# A minibinder against the biofilm protein TabA

The only cysteine in the target, the biofilm protein TabA from Cohnella, lay in a loop at the binding site, beside a proline and amid aromatic, polar and charged residues. An 86-residue minibinder was varied against this surface.

Target sequence: MIVGNLRQAAKDGSGLHPVLDEAIRVLETTDFSNLSLGKHELKGNRMFMNVQEYDTKDVSEMMYEKHAAHIDVQYVISGDETIHWAASDDGRLPDDDRLESDDFALYQGLQPTGSVHMTEGTYLILFPGELHQPCVSPNPGRPVHKVVIKIRADLLD

Starting binder: MKKFEEIVEFLVKAIDLAKDFGVLEVMFQAESLFDKIIKEGDIKLDEDDVADLIEEVEKRSGISDNTKFIIKVIWKAFAKNLEKEE

This is the structural model for those sequences.
């Protein structure tokens, strides 16, 4: 997983794979204030984004998730949230395994390895298999405006 | 009713989006907006209203794992609103 800041990437470059750099450029050039909530295609089904607004939750309300076919580029437009991540499922089976049909699996109660505090301008890149617990805040109920770019992992090949 | 239809359409859209995105974020987007619609509309739902809502969501989205997930979210949100009586 990769954590960065959009303004810093614009100044110094990101050093990322060209497909990931393309996603960063979309973040740099999009005016999200006029963009509707929901799905927006960038390269058909190979690269698309979901513009989201929601209130943060307490850590006890959130599950961990992972994907198999897509890379997530998560970017906070406004507000803040904490995303916990786990390096291992500790041999636990998913509580809901839909990797084959829907490209996700869900886990309850994993032990976090670490966390990322997502603030305005923060981006987080999550590769297939990387377990993450999103939407958390120690002060739940605060609004977040966020975008998630989904990128088919095979575009990097 | 217009508010019932708005809620149903919104939940159906959430089910469709969950296949392509982080399912947790999509479900919480749906939950947050569901709670907002209820609060801002001053809508009082009883258990029968929730059952009617779920029935219509199932009719439009079909019986799928994503539909089952959203139904659990709806019941959880309803249960939370009952507990606020304290």
């Amino acid at each position: 997983m990769i954590v960065g800041n959009l303004r810093q990437a614009a100044k110094d470059g990101s050093g990322l794979h060209p497909v990931l750099d393309e996603a960063i450029r979309v973040l740099e050039t999009t005016d999200f204030s006029n963009l509707s909530l929901g799905k927006h295609e960038l390269k058909g089904n190979r690269m698309f984004m979901n513009v989201q607004e929601y209130d943060t939750k307490d850590v006890s309300e959130m599950m961990y998730e992972k994907h198999a076919a897509h890379i997530d580029v998560q970017y906070v437009i406004s507000g803040d949230e904490t995303i916990h991540w786990a390096a291992s499922d500790d041999g636990r089976l998913p509580d809901d395994d839909r990797l084959e049909s829907d490209d996700f699996a869900l886990y309850q109660g994993l032990q976090p390895t670490g966390s990322v505090h997502m603030t305005e301008g923060t981006y987080l890149i999550l590769f297939p298999g990387e377990l993450h617990q999103p939407c958390v805040s120690p002060n739940p109920g605060r609004p977040v405006h966020k975008v998630v770019i989904k990128i088919r992992a095979d575009l990097l090949d | 009713m217009k508010k019932f239809e708005e809620i149903v359409e919104f939940l159906v859209k959430a089910i469709d989006l969950a296949k392509d995105f982080g399912v947790l974020e999509v479900m919480f987007q749906a939950e947050s907006l569901f709670d907002k619609i209820i609060k801002e509309g001053d809508i009082k739902l009883d258990e029968d209203d929730v059952a009617d809502l779920i029935e219509e969501v199932e009719k439009r989205s079909g019986i799928s794992d994503n539909t089952k997930f959203i139904i659990k979210v709806i019941w959880k949100a309803f249960a939370k609103n009952l507990e606020k009586e304290e």

All structures and binding changes described here were computed, not observed. Each variant was made from, and compared with, the best design so far, called the working design. Changed residues always belong to the binder.

## Helix 2 and its surroundings

The first variant, p.Gln29Met, replaced a glutamine resting against target Gln52. It probably left the binder holding the target less tightly. No reliable pose emerged, but methionine may have suited this polar neighbor poorly.

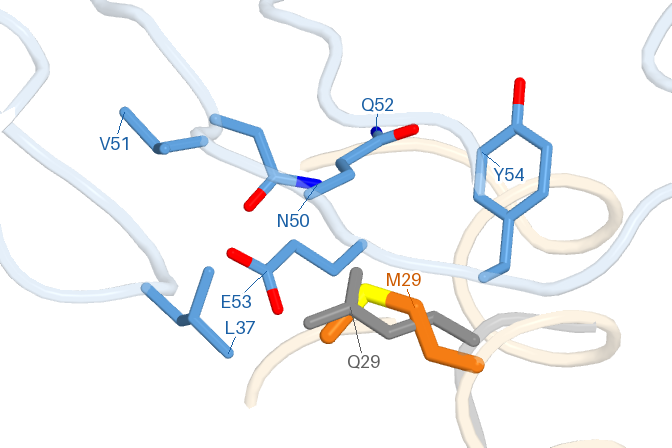
The p.Gln29Met change near target Gln52, Glu53 and Tyr54, with the old side chain gray, the new one orange and target residues blue. Only one of the repeated predictions is pictured each time, with dashes for its possible hydrogen bonds; the description keeps to bonds found in a majority of the models.

Next came p.Glu31Phe, p.Asp65Trp and p.Lys80Phe together. Glu31 had formed a salt bridge with target Lys57, Asp65 had touched target Arg98, and Lys80 had no steady partner. The predicted verdict was impaired binding. The pose was uncertain, though removing two acids from beside basic target residues could have contributed.

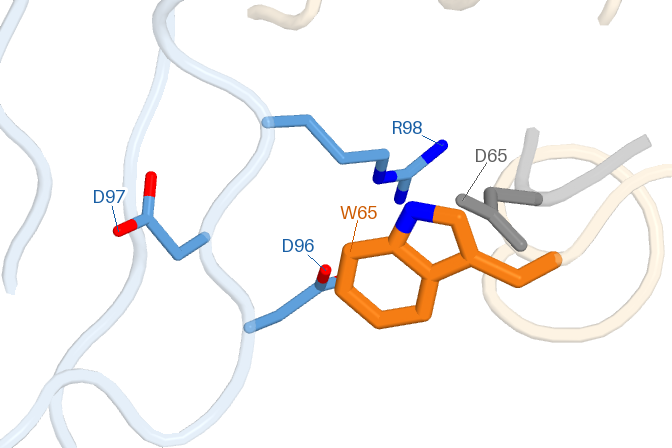
The p.Asp65Trp change, laid onto the earlier pose, near target Asp96, Asp97 and Arg98.

The p.Glu25Asn change altered a well-connected residue. Glu25 had paired with target Lys146, hydrogen-bonded to Gln74 and touched Pro134 and Cys135, while lying near the like-charged Glu65. With asparagine, predicted affinity fell. No dependable pose resulted; the shorter amide perhaps could not reach those partners.

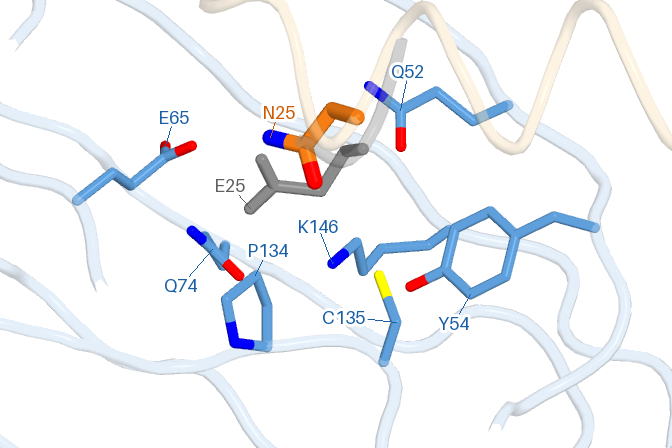
The p.Glu25Asn change among target Glu65, Gln74, Pro134, Cys135 and Lys146.

The pair p.Glu25Leu and p.Gln29Val replaced the same partners of target Lys146 and Gln52. Modelled affinity was diminished relative to the working design. The complex could not be placed reliably, but neither new side chain could form hydrogen bonds, a plausible cost here.

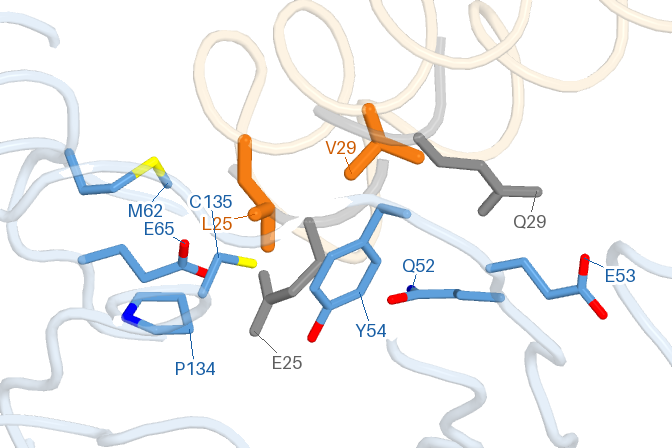
The p.Glu25Leu and p.Gln29Val changes near target Gln52, Tyr54, Glu65 and Cys135.

Another variant combined p.Val23His and p.Glu31Tyr. Val23 had nestled against target Phe104 and Leu106, and Glu31 had paired with Lys57. Once both were introduced, the design became a weaker binder in the prediction. With the pose unresolved, disturbed hydrophobic packing and the missing acid were both possible causes.

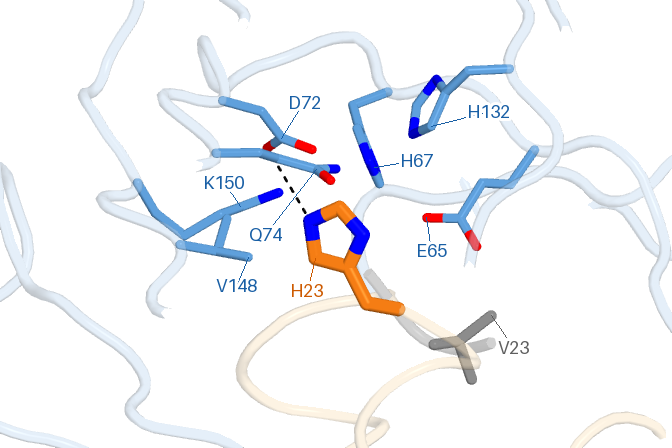
The p.Val23His change with target Glu65, His67, Asp72 and Lys150.

The p.Phe28Ala change removed a ring lying against target Lys57 and Met62. This probably left the binder gripping the target more tightly. Ala28 met target Tyr54, binder Glu25 reached Gln52, and binder Gln29 bonded to the Glu53 backbone, although binder Glu31 now approached the like-charged Glu61. The smaller residue apparently let the helix settle against the target's strand. This variant became the working design.

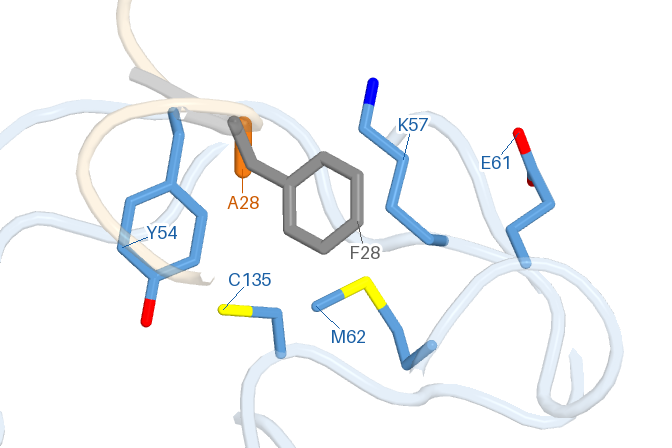
The p.Phe28Ala change near target Tyr54, Lys57, Met62 and Cys135.

Then p.Leu24Met was paired with p.Gln29Asn. Leu24 had contacted target Met62, Met63, Glu65, Leu106 and Pro134, and Gln29 had engaged Gln52 and Glu53. The computed verdict was impairment. Asn29 kept its partners, but Met24 lost Glu65, and binder Glu25 slipped from Gln52 and Tyr54, suggesting a subtly shifted helix.

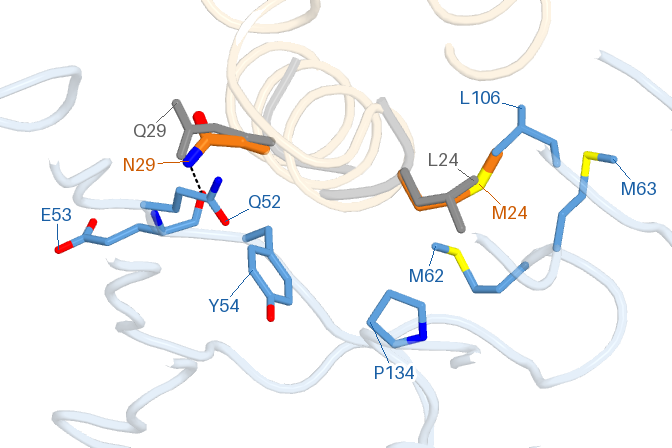
The p.Leu24Met and p.Gln29Asn changes near target Gln52, Glu53, Met62, Met63 and Leu106.

The p.Glu25His change returned to the acid paired with target Lys146. With histidine there, predicted affinity roughly held. His25 touched target Gln52, Tyr54, Pro134 and Cys135 and hydrogen-bonded to Lys146. Relief of repulsion from Glu65 may have offset the lost salt bridge and Gln74 bond. The working design kept glutamate.

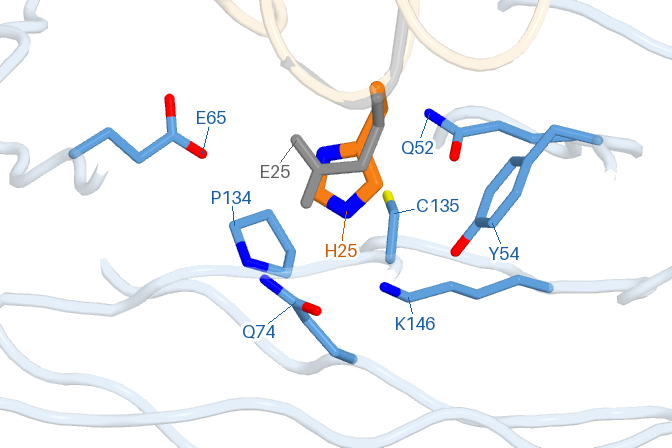
The p.Glu25His change among target Gln52, Tyr54, Pro134, Cys135 and Lys146.

Tested alone, p.Leu24Met replaced the leucine beside target Met62, Met63 and Leu106. Modelled affinity was about the same as the working design's. Methionine preserved the packing and added a backbone hydrogen bond to target Glu65. Its tolerance pointed to Asn29, alone or in combination, as the earlier pair's liability. Leucine was kept.

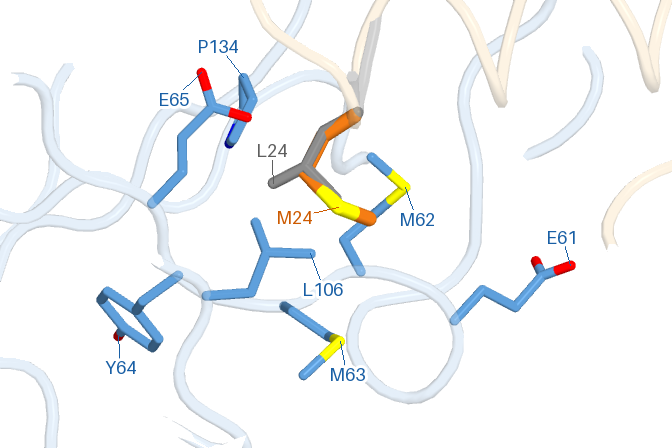
The p.Leu24Met change against target Met62, Met63, Glu65, Leu106 and Pro134.

The following variant joined p.Glu25His to p.Met27Lys. Glu25 had paired with target Lys146, whereas Met27 had made no lasting contact. Once both were introduced, the design became a tighter binder in the model. His25 again bonded to Lys146, and Lys27 bonded to the backbone of target Glu61. Because histidine alone had been neutral, lysine probably supplied the gain, at least alongside His25. Both changes were carried forward.

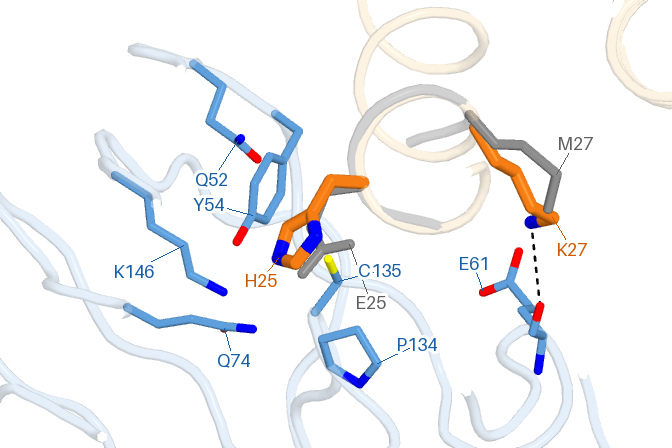
The p.Glu25His and p.Met27Lys changes near target Tyr54, Glu61, Cys135 and Lys146.

## Helix 1, the connecting loop and neighboring contacts

One variant carried p.Phe21Thr, p.Ser32Trp and p.Asp65Tyr. Phe21 had lain across target Lys39, Phe48, Met49, Asn50 and Lys150; Ser32 had bonded to the Asp55 backbone; Asp65 had touched Arg98. The trio probably left the binder holding the target far less tightly. No credible pose remained, so lost ring packing could not be distinguished from crowding by the new aromatics.

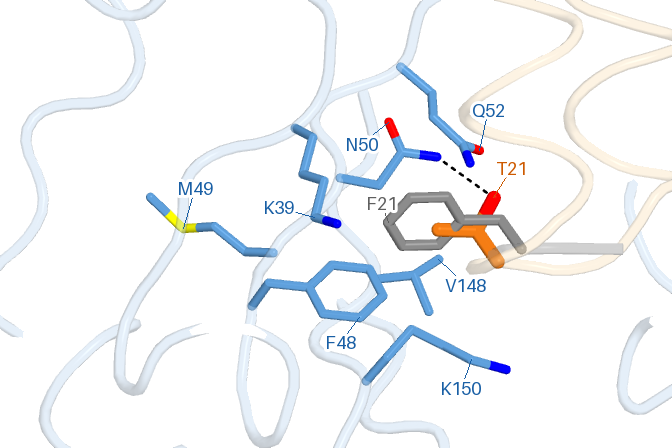
The p.Phe21Thr change near target Lys39, Phe48, Asn50 and Lys150.

Next were p.Leu17Met, p.Asp20Asn and p.Glu31Asp. Leu17 had touched target Lys39, Asp20 had paired with Lys39 and touched Phe48, and Glu31 had paired with Lys57. The predicted verdict was improved binding. Met17 met target Gly38 and Asn50, Asn20 touched His70 and formed a backbone-to-backbone hydrogen bond with Asp102, and Asp31 kept the salt bridge. Binder Lys19 also engaged target Ser101 and Asp102. The loop seemed to have found a better seat, though no single change could be credited. All three entered the working design.

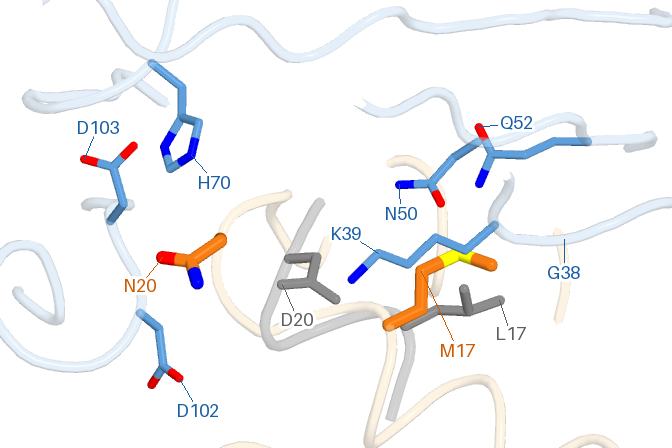
The p.Asp20Asn and p.Leu17Met changes near target Gly38, Lys39, Asn50, His70 and Asp102.

The p.Met17Phe change replaced the methionine beside target Gly38 and Asn50. With phenylalanine, predicted affinity fell steeply. The ring contacted target Lys39, Phe48 and Asn50, but hydrogen bonds from binder Lys19 to Ser101 and binder Asn66 to Asp102 disappeared. The rigid ring may have drawn the binder away from those partners.

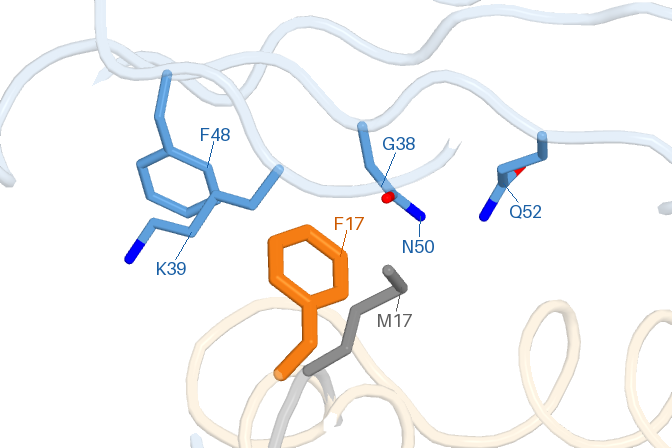
The p.Met17Phe change near target Gly38, Lys39, Phe48 and Asn50.

The pair p.Phe21Asp and p.Leu24Arg charged two hydrophobic positions. Phe21 had by now rested on target Asn50, Gln52, Val148 and Lys150, and Leu24 on the patch around Met62 and Leu106. Modelled affinity was greatly diminished. Asp21 bonded to Asn50 and Gln52 but lay near target Glu65 and Asp72, while Arg24 lost Tyr64, Glu65 and Pro134. Repulsion and poorer packing probably outweighed the new bonds.

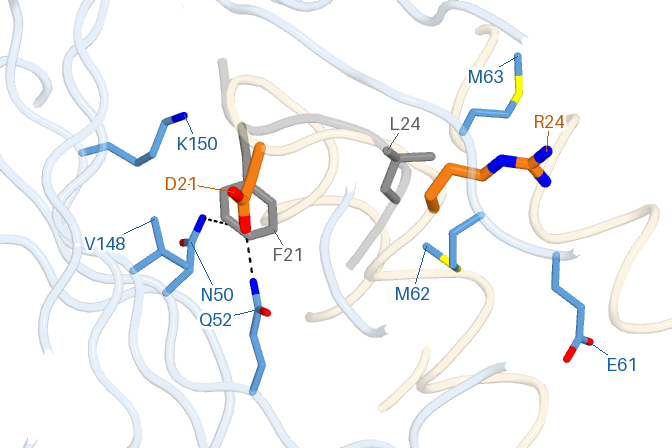
The p.Leu24Arg and p.Phe21Asp changes near target Asn50, Gln52, Met62, Met63 and Lys150.

Another variant combined p.Asn20Asp, p.Leu24Met and p.Gln29Asn. Asn20 had engaged target His70 and Asp102, Leu24 the Met62 patch, and Gln29 both Gln52 and Tyr54. With these introduced, the design was expected to be a much weaker binder. Its pose was unreliable, but it repeated an unfavorable pair and restored an acid where the loop now met target Asp102.

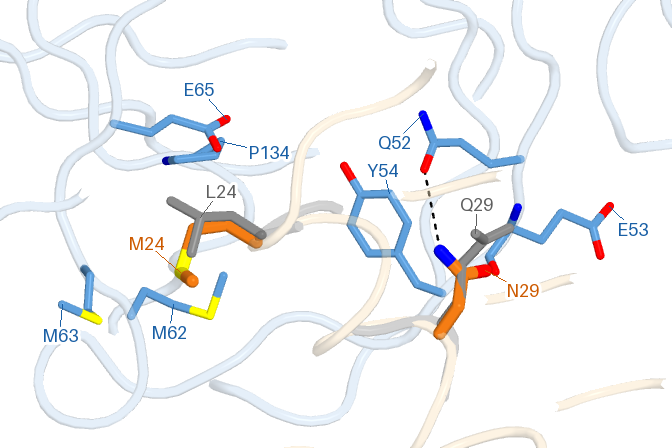
The p.Leu24Met and p.Gln29Asn changes near target Gln52, Tyr54, Met62 and Met63.

Then came p.Gly22Asp with p.Val23Pro. Gly22 had only grazed target Glu65 and Phe104, while Val23 had contacted Phe104 and Leu106. The pair probably left the binder attached far less tightly. Asp22 paired with target Lys150 and bonded to Asn50 and Gln52, but approached Glu65 and Asp72. Pro23 lost Leu106, and binder Lys19 left Ser101 and Asp102. Repulsion or a constrained backbone may have displaced the loop.

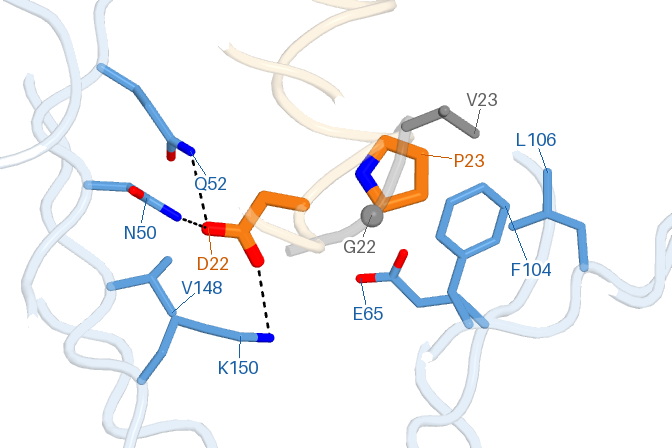
The p.Gly22Asp and p.Val23Pro changes near target Asn50, Glu65, Phe104, Leu106 and Lys150.

A further variant carried p.Met17Ile, p.Gly22Asp and p.Gln29Asn. Met17 had touched target Gly38 and Asn50, Gly22 had brushed Glu65 and Phe104, and Gln29 had met Gln52 and Tyr54. The computed verdict was severe impairment. No trustworthy pose explained it, although Asp22 and Asn29 had each appeared in unfavorable combinations before.

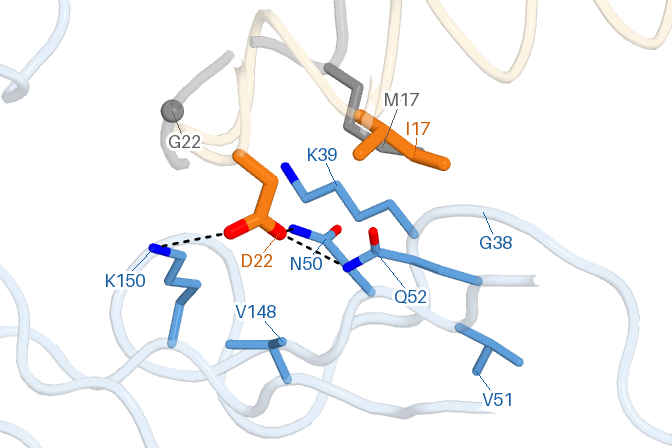
The p.Met17Ile and p.Gly22Asp changes near target Gly38, Asn50, Gln52 and Lys150.

## The assembled interface

The best design carried p.Leu17Met, p.Asp20Asn, p.Glu25His, p.Met27Lys, p.Phe28Ala and p.Glu31Asp. It had a confidently modelled interface and was predicted to bind far better than the start.

Final binder: MKKFEEIVEFLVKAIDMAKNFGVLHVKAQADSLFDKIIKEGDIKLDEDDVADLIEEVEKRSGISDNTKFIIKVIWKAFAKNLEKEE

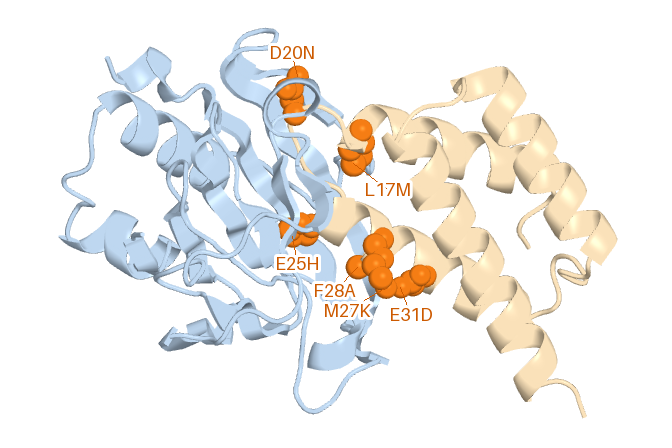
The whole final complex, with the target pale blue, the binder pale orange and side chains that differ from the start as orange spheres.

The predictions favored a hydrophobic center, with binder Phe21 against target Val148 and Lys150, Val23 against Phe104 and Leu106, and leucine or methionine at 24 against Met62 and Met63. Along helix 2, they favored histidine or glutamate at 25 to reach target Lys146, a small residue at 28 beside Tyr54 and Cys135, and glutamine at 29 beside Gln52. Lysine at 27 was also favored, although its bond to Glu61 did not persist and it ended near the like-charged target Lys57.

At the edges, the preferred design had flexible methionine at 17, Lys19 and neutral Asn20 beside target Asp102, an acid at 31 for target Lys57, Ser32 at the Asp55 backbone, and Asp65 and Asn66 beside Arg98. The predictions disfavored phenylalanine at 17 or 28, asparagine at 25 and methionine at 29. On evidence from combined changes only, they also argued against asparagine at 29, arginine at 24, proline at 23, and acids at 21 or 22, which faced target Glu65 and Asp72.